The target is the damage-inducible protein DinB from Bacteroidota: MKAFFKELFEYNFNFNQKTLTILTENQGLVSDKLIKLHSHVANSHGIWNSKIRPSNRSYKPWDIYSVPELIELNLDNFNTSMAIIDEFDLDLPINYSLSTGKMFTHSIRDILFQIINHSTYHRGQIATEFRQCNMEPILTDWIVYKMS

The starting design is a 94-residue minibinder: MSKEELIKELADKLVDALFEMDEEAVKKILFEYTKKFKELGVELTADDVVEFIKEFVKKGGGADRYDKNEVMYAAYDNLILLDDILVEVRKELQ

Modelled complex:
């Protein structure tokens, strides 16, 4: 299970990094929506990592970052997730609360998969926005990654 | 305005703000509607907001501009944001 999750996070990091590199190379074409979507993916990743391993950094779901900041955040988020996978039993339940005090309990495995699944969903939206900005999206499917 | 009309109006405005990822719009809408629901004796929660969007979509709301499944994803995906903003709004109304 740990080896599979490491591979999922390597996949997720690799394609998020490639997509951000394209933004760096095409800054004149990048819409506000692309920045918002990438920022949301980075913030959500950081929020979920912080439920497992508390951080000094506060993440807000819609905070906006520059492309260089996003490249750094994706690396930091990836490294934190890999450390979580190494350190914890993935079946360990995590108790966390929302700002209202509403409580939830989920396994580390479920939280890690939420990060992957959420990022994959928004990569689909990012691909659509690439085309609307006249940029060619890359293929980011899991099986494409496995074939390369 | 009836409770049903208030629910529909909130959901309609909030769906647009969620798709635009416009946090200031979401805060303004939730501030306004927290006051209106409080006048009806109801404390608006993030769960209520998600349920109101579900009811709105179920009745065909927003179908002219959004896919219903994408609306529901946006509502659930942003539960943490909605919860954070409602805490902030309640503090401002005290």
């Amino acid at each position: 299970m740990k080896a599979f999750f490491k591979e999922l996070f390597e996949y997720n990091f690799n394609f998020n990094q490639k997509t951000l590199t394209i933004l760096t190379e095409n800054q004149g074409l990048v819409s506000d929506k692309l920045i918002k979507l990438h920022s949301h993916v980075a913030n959500s990743h950081g929020i979920w990592n912080s439920k497992i391993r508390p951080s000094n950094r506060s993440y807000k779901p819609w905070d906006i970052y520059s492309v260089p900041e996003l490249i750094e955040l994706n690396l930091d988020n990836f490294n934190t997730s890999m450390a979580i996978i190494d350190e914890f039993d993935l079946d360990l339940p995590i108790n966390y609360s929302l700002s209202t005090g509403k409580m939830f309990t989920h396994s580390i495995r479920d939280i890690l998969f939420q990060i992957i699944n959420h990022s994959t969903y928004h990569r689909g939206q990012i691909a659509t926005e690439f085309r609307q900005c006249n940029m060619e999206p890359i293929l980011t499917d899991w099986i494409v990654y496995k074939m390369s | 305005m009836s409770k049903e009309e208030l629910i529909k109006e909130l959901a309609d405005k909030l769906v647009d703000a969620l798709f635009e990822m416009d946090e200031e719009a979401v805060k303004k809408i939730l501030f306004e509607y927290t006051k209106k629901f409080k006048e009806l004796g109801v404390e608006l929660t993030a769960d209520d907001v998600v349920e109101f969007i579900k009811e709105f979509v179920k009745k065909g709301g927003g179908a002219d501009r959004y896919d219903k499944n994408e609306v529901m994803y946006a509502a659930y995906d942003n539960l943490i944001l909605l919860d954070d903003i409602l805490v902030e709004v309640r503090k401002e109304l005290q």

The site on DinB combines helical residues, including Lys33, Lys36, His40, His118, Tyr121 and His122, with a loop carrying Pro61 and Trp62 and a strand-and-loop stretch from Tyr96 to Lys102. The binder meets it mainly with helix 4 and the turn between helices 1 and 2. All structures and binding effects here are computed, not measured. Each mutant is made from, and compared with, the best design so far, called the parent.

N78L replaces Asn78 in binder helix 4, which packs against and hydrogen-bonds to target Trp62. The mutant's affinity is estimated to be far lower than the parent's. No reliable bound arrangement emerges, so contacts cannot explain the loss, though a branched hydrocarbon may fit poorly here.

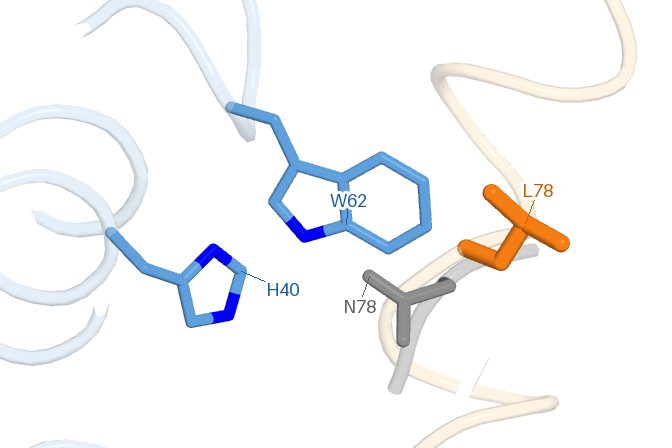
N78L beside target His40 and Trp62, with the old side chain gray, the new one orange and target residues blue. Throughout, dashed lines are the polar contacts of just the one model drawn; the text counts only contacts that most of the models share.

N78S gives the same neighbor of target Trp62 a shorter side chain. With it in place, predicted binding rises, and this mutant becomes the parent. Ser78 only grazes Trp62, while binder Asp77 gains packing against target His40. A small polar residue may let the helix settle more comfortably.

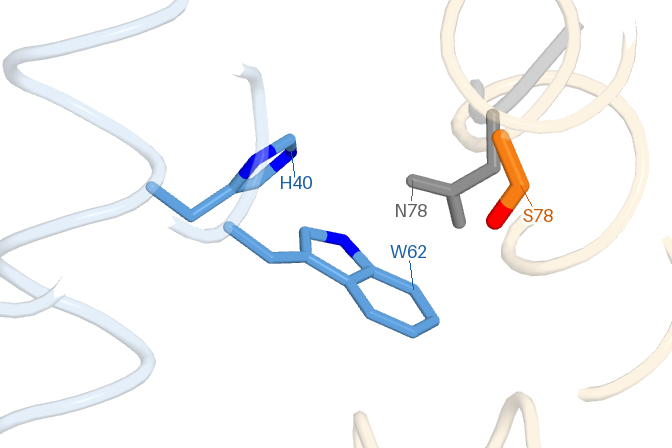
N78S beside target His40 and Trp62.

E23Y changes Glu23 in binder helix 2, which lies against target Trp62 near the like-charged Asp63. The predicted outcome is a loss of binding. Tyr23 hardly reaches Trp62, suggesting that a rigid ring follows this surface less well than a flexible chain.

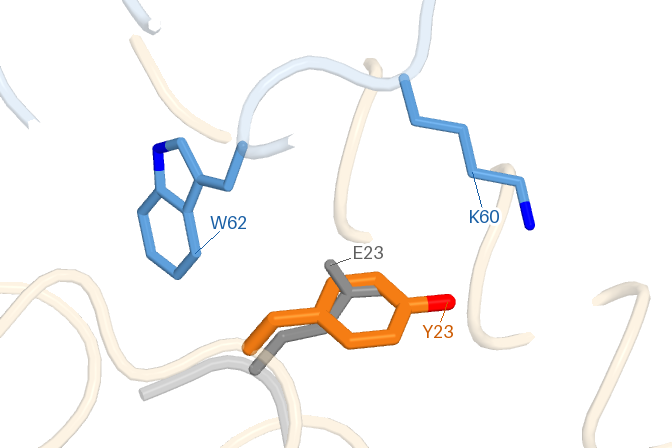
E23Y near target Lys60 and Trp62.

L81Q replaces Leu81 of binder helix 4, which rests on target Pro61 and Trp62. The edit should make binding weaker. Gln81 touches both residues, but its polar amide is probably a poorer partner for their rings.

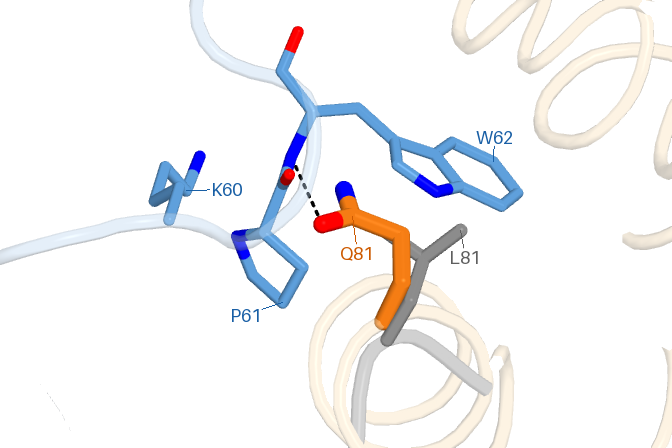
L81Q with target Lys60, Pro61 and Trp62.

L81Y offers the same target rings an aromatic partner in place of leucine. Affinity is estimated to be lower than the parent's. Tyr81 keeps both contacts, but other interactions shift, and binder Phe19 loses its backbone hydrogen bond to target Lys33. The extra bulk may displace the binder.

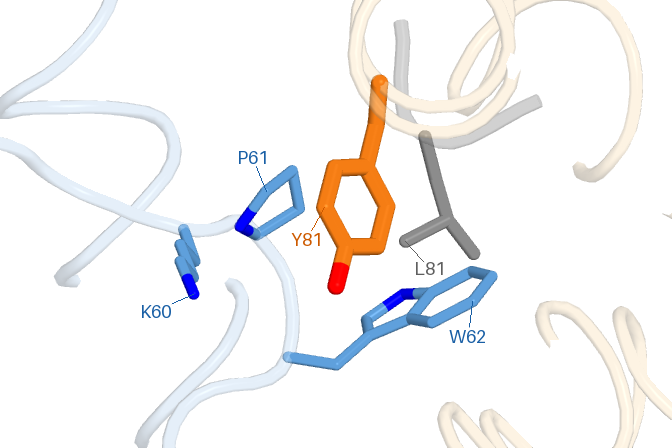
L81Y with target Lys60, Pro61 and Trp62.

D47E lengthens Asp47 in binder helix 3, the salt-bridge partner of target Lys102. Modelled binding stays about level, and the parent is retained. Glu47 trades the bridge for packing on target Leu98 and Lys102 and a hydrogen bond to Thr100, which binder Asp83 releases. The gains and losses plausibly cancel.

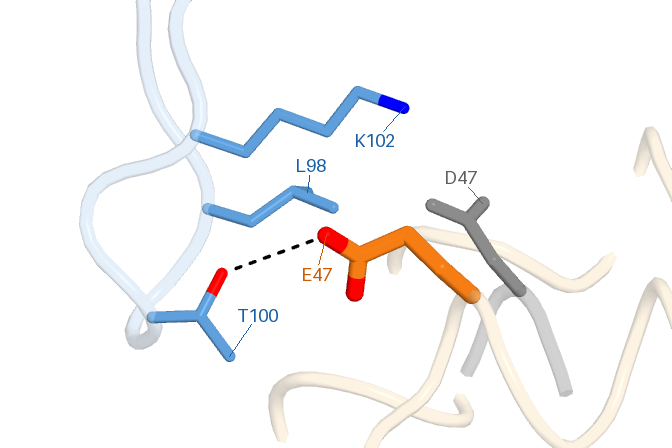
D47E among target Leu98, Thr100 and Lys102.

I80F alters Ile80 in binder helix 4, which in the parent touches target Pro61. The computed outcome is an improvement, and the edit is carried forward. Phe80 lies instead against target Tyr96 and Leu98, where its broad ring probably buries more hydrophobic surface.

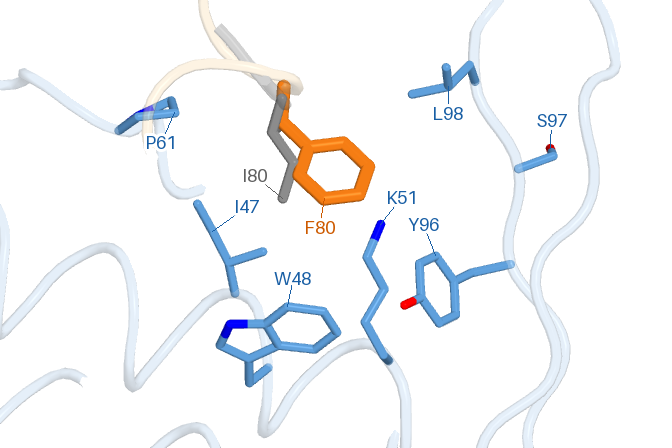
I80F amid target Ile47, Trp48, Pro61, Tyr96 and Leu98.

E23K reverses the charge of binder Glu23, which leans on target Trp62. Binding is expected to be little different, and the edit is not kept. Lys23 maintains that packing, hydrogen-bonds to the target's Pro61 backbone and forms a salt bridge with Asp63. Binder Val26 loses contact with Trp62, however, which may offset these additions.

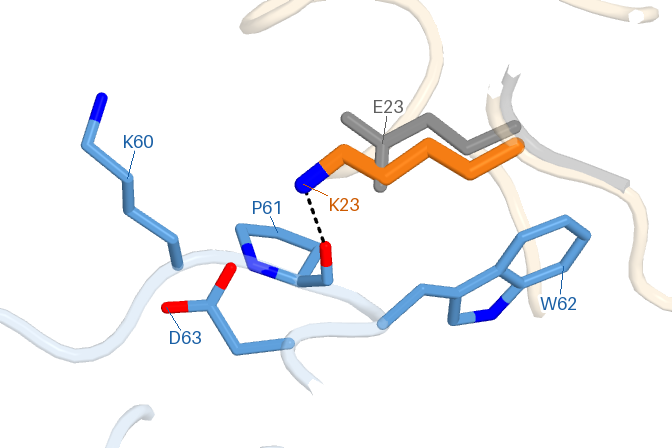
E23K alongside target Pro61, Trp62 and Asp63.

M21H and L79K come together. The binder's loop residue Met21 spans target Lys33, Lys36, Leu37, His40 and Trp62, while Leu79 in helix 4 touches target Leu98. Estimated affinity is far below the parent's. His21 retains only His40 and Trp62, and Lys79 sits near the positive target Lys102. Lost packing and charge repulsion could both contribute, but their shares cannot be separated.

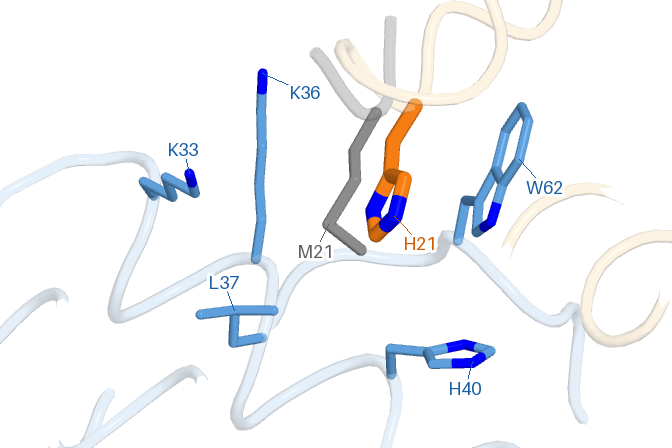
M21H with target Lys33, Lys36, Leu37, His40 and Trp62.

D77S shortens Asp77 in binder helix 4, which hydrogen-bonds to target His40, His118 and His122. With serine there, predicted binding falls sharply. Ser77 makes no lasting contact, presumably because a short, neutral hydroxyl cannot bridge the histidines as a carboxylate does.

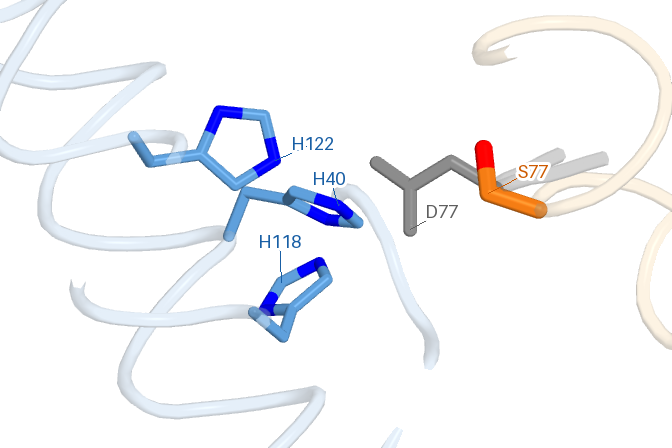
D77S facing target His40, His118 and His122.

D47E returns, paired with V87E. Binder Asp47 forms its salt bridge with target Lys102, and Val87 in helix 4 just brushes target Ser99. The predicted outcome is improved binding, and both edits enter the parent. Glu47 makes only glancing contacts, Glu87 packs against Ser99, and binder Phe80 gains target Ile47. The longer reach of Glu87 is a plausible cause, although D47E was tested alone only in an earlier parent, and the edits may cooperate.

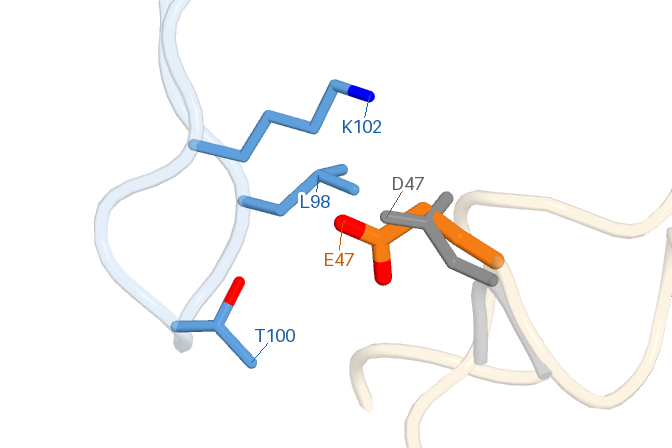
D47E near target Leu98, Thr100 and Lys102.

S2T changes Ser2, near the binder's amino terminus and without a stable target contact. The edit should leave binding about the same, and it is not adopted. Thr2 likewise stays clear of DinB, which probably explains the indifference.

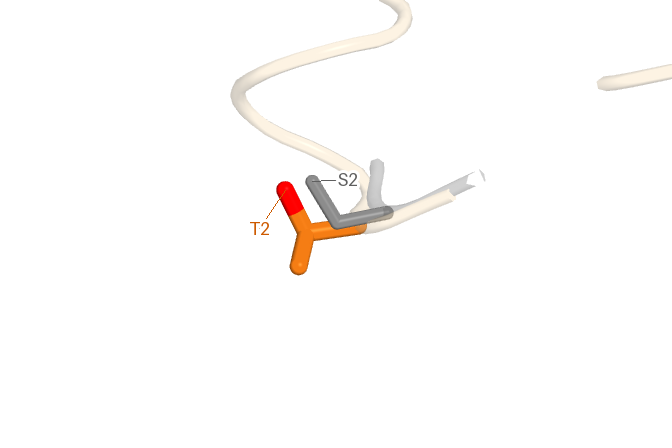
S2T, with no target residue close enough to draw.

V26A trims Val26 in binder helix 2, which sits against target Trp62. The mutant's estimated affinity is lower than the parent's. Ala26 scarcely meets the ring, and binder Met21 and Glu23 also lose contacts, so valine may brace this whole corner.

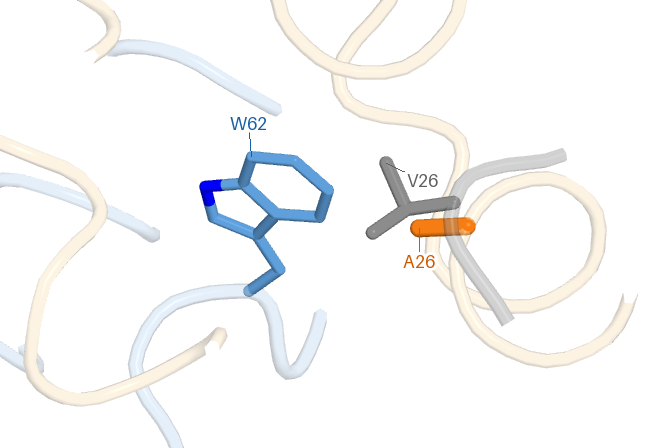
V26A beside target Trp62.

E20Q neutralizes Glu20 in binder helix 1, whose backbone hydrogen-bonds to target Lys36. Computed binding holds roughly steady, and the parent stands. Gln20 preserves the bond, as is reasonable for a main-chain interaction.

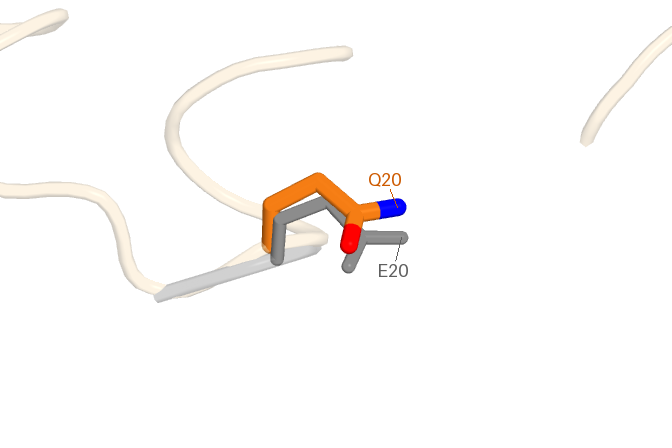
E20Q, with no target residue close enough to draw.

Y73N replaces Tyr73 in binder helix 4, a packing partner of target Tyr121. The modelled outcome is a loss. Asn73 still touches Tyr121, but a small amide probably covers the ring less effectively than another aromatic residue.

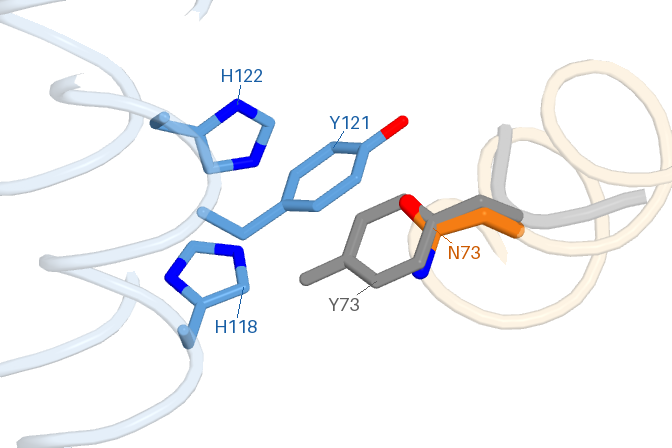
Y73N with target His118, Tyr121 and His122.

E20R and V26E jointly alter binder Glu20, bonded through its backbone to target Lys36, and Val26, packed against target Trp62. The pair is expected to make binding much weaker. Arg20 only skims Lys36, and although Glu26 packs against and hydrogen-bonds to Trp62, binder Leu18, Phe19 and Met21 each lose a contact. Either new charge could be unsettling the turn.

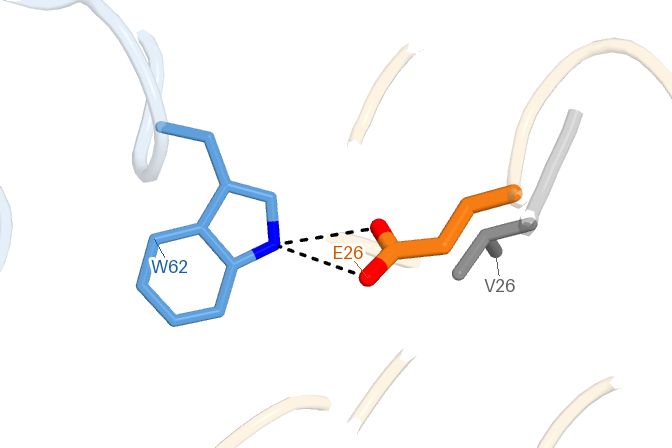
V26E beside target Trp62.

D77H and F80I replace binder Asp77, at the target's histidine cluster, and Phe80, now nestled among target Ile47, Trp48, Tyr96 and Leu98. Affinity is estimated to be far lower than the parent's. The complex is too uncertain to assign contacts, but disturbing a polar and a hydrophobic anchor together is a likely explanation.

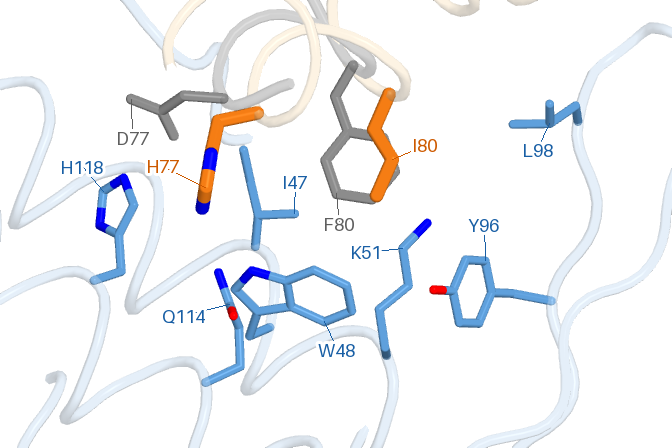
D77H and F80I with target Ile47, Trp48, Tyr96, Leu98 and His118.

D77F and L79V change the same histidine-bound aspartate and binder Leu79, which rests on target Leu98. With both in place, predicted binding falls steeply. Phe77 packs against target His118 without the hydrogen bonds, and Val79 makes little contact with Leu98. The earlier D77S mutant suggests that losing the carboxylate could suffice, though L79V may contribute.

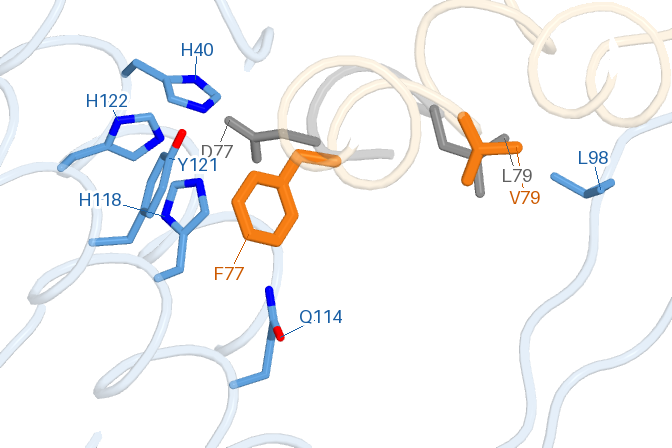
D77F and L79V with target His40, Leu98, His118 and His122.

The best design carries D47E, N78S, I80F and V87E, has a confidently modelled interface, and is predicted to bind far better than the starting design: MSKEELIKELADKLVDALFEMDEEAVKKILFEYTKKFKELGVELTAEDVVEFIKEFVKKGGGADRYDKNEVMYAAYDSLFLLDDILEEVRKELQ

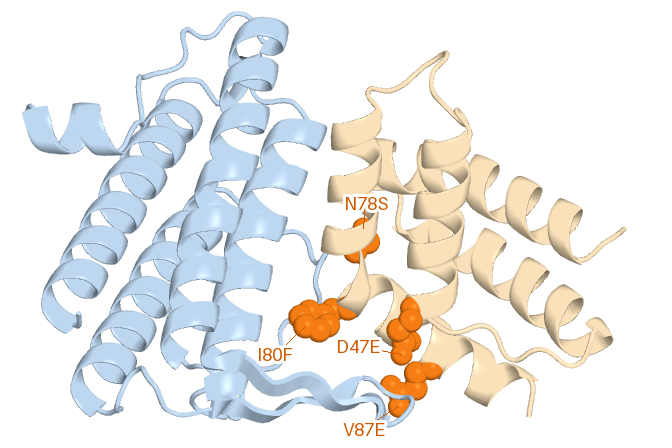
The final complex, with the target pale blue, the binder pale orange and the side chains from D47E, N78S, I80F and V87E as orange spheres.

For this site on DinB, the predictions favor a polar anchor surrounded by well-fitted hydrophobic packing. The anchor is binder Asp77, whose carboxylate joins target His40, His118 and His122. Near it, they favor a small serine at binder position 78, phenylalanine at 80 for the target patch around Tyr96 and Leu98, and tyrosine at 73 against target Tyr121. Target Trp62 is best served by medium-sized aliphatic residues, binder Val26 and Leu81. Flexible Met21, nonpolar Leu79 and the glutamates at 47 and 87 also belong to the favored binder, though their support comes from paired edits.

The predictions argue against replacing the binder's anchoring aspartate, putting leucine at 78 or tyrosine at 23, shrinking 26 or 73, and making 81 polar or bulky. Extra polar contacts, as with binder Lys23, need not improve predicted binding, so each edit is best judged along with what its neighbors gain or lose.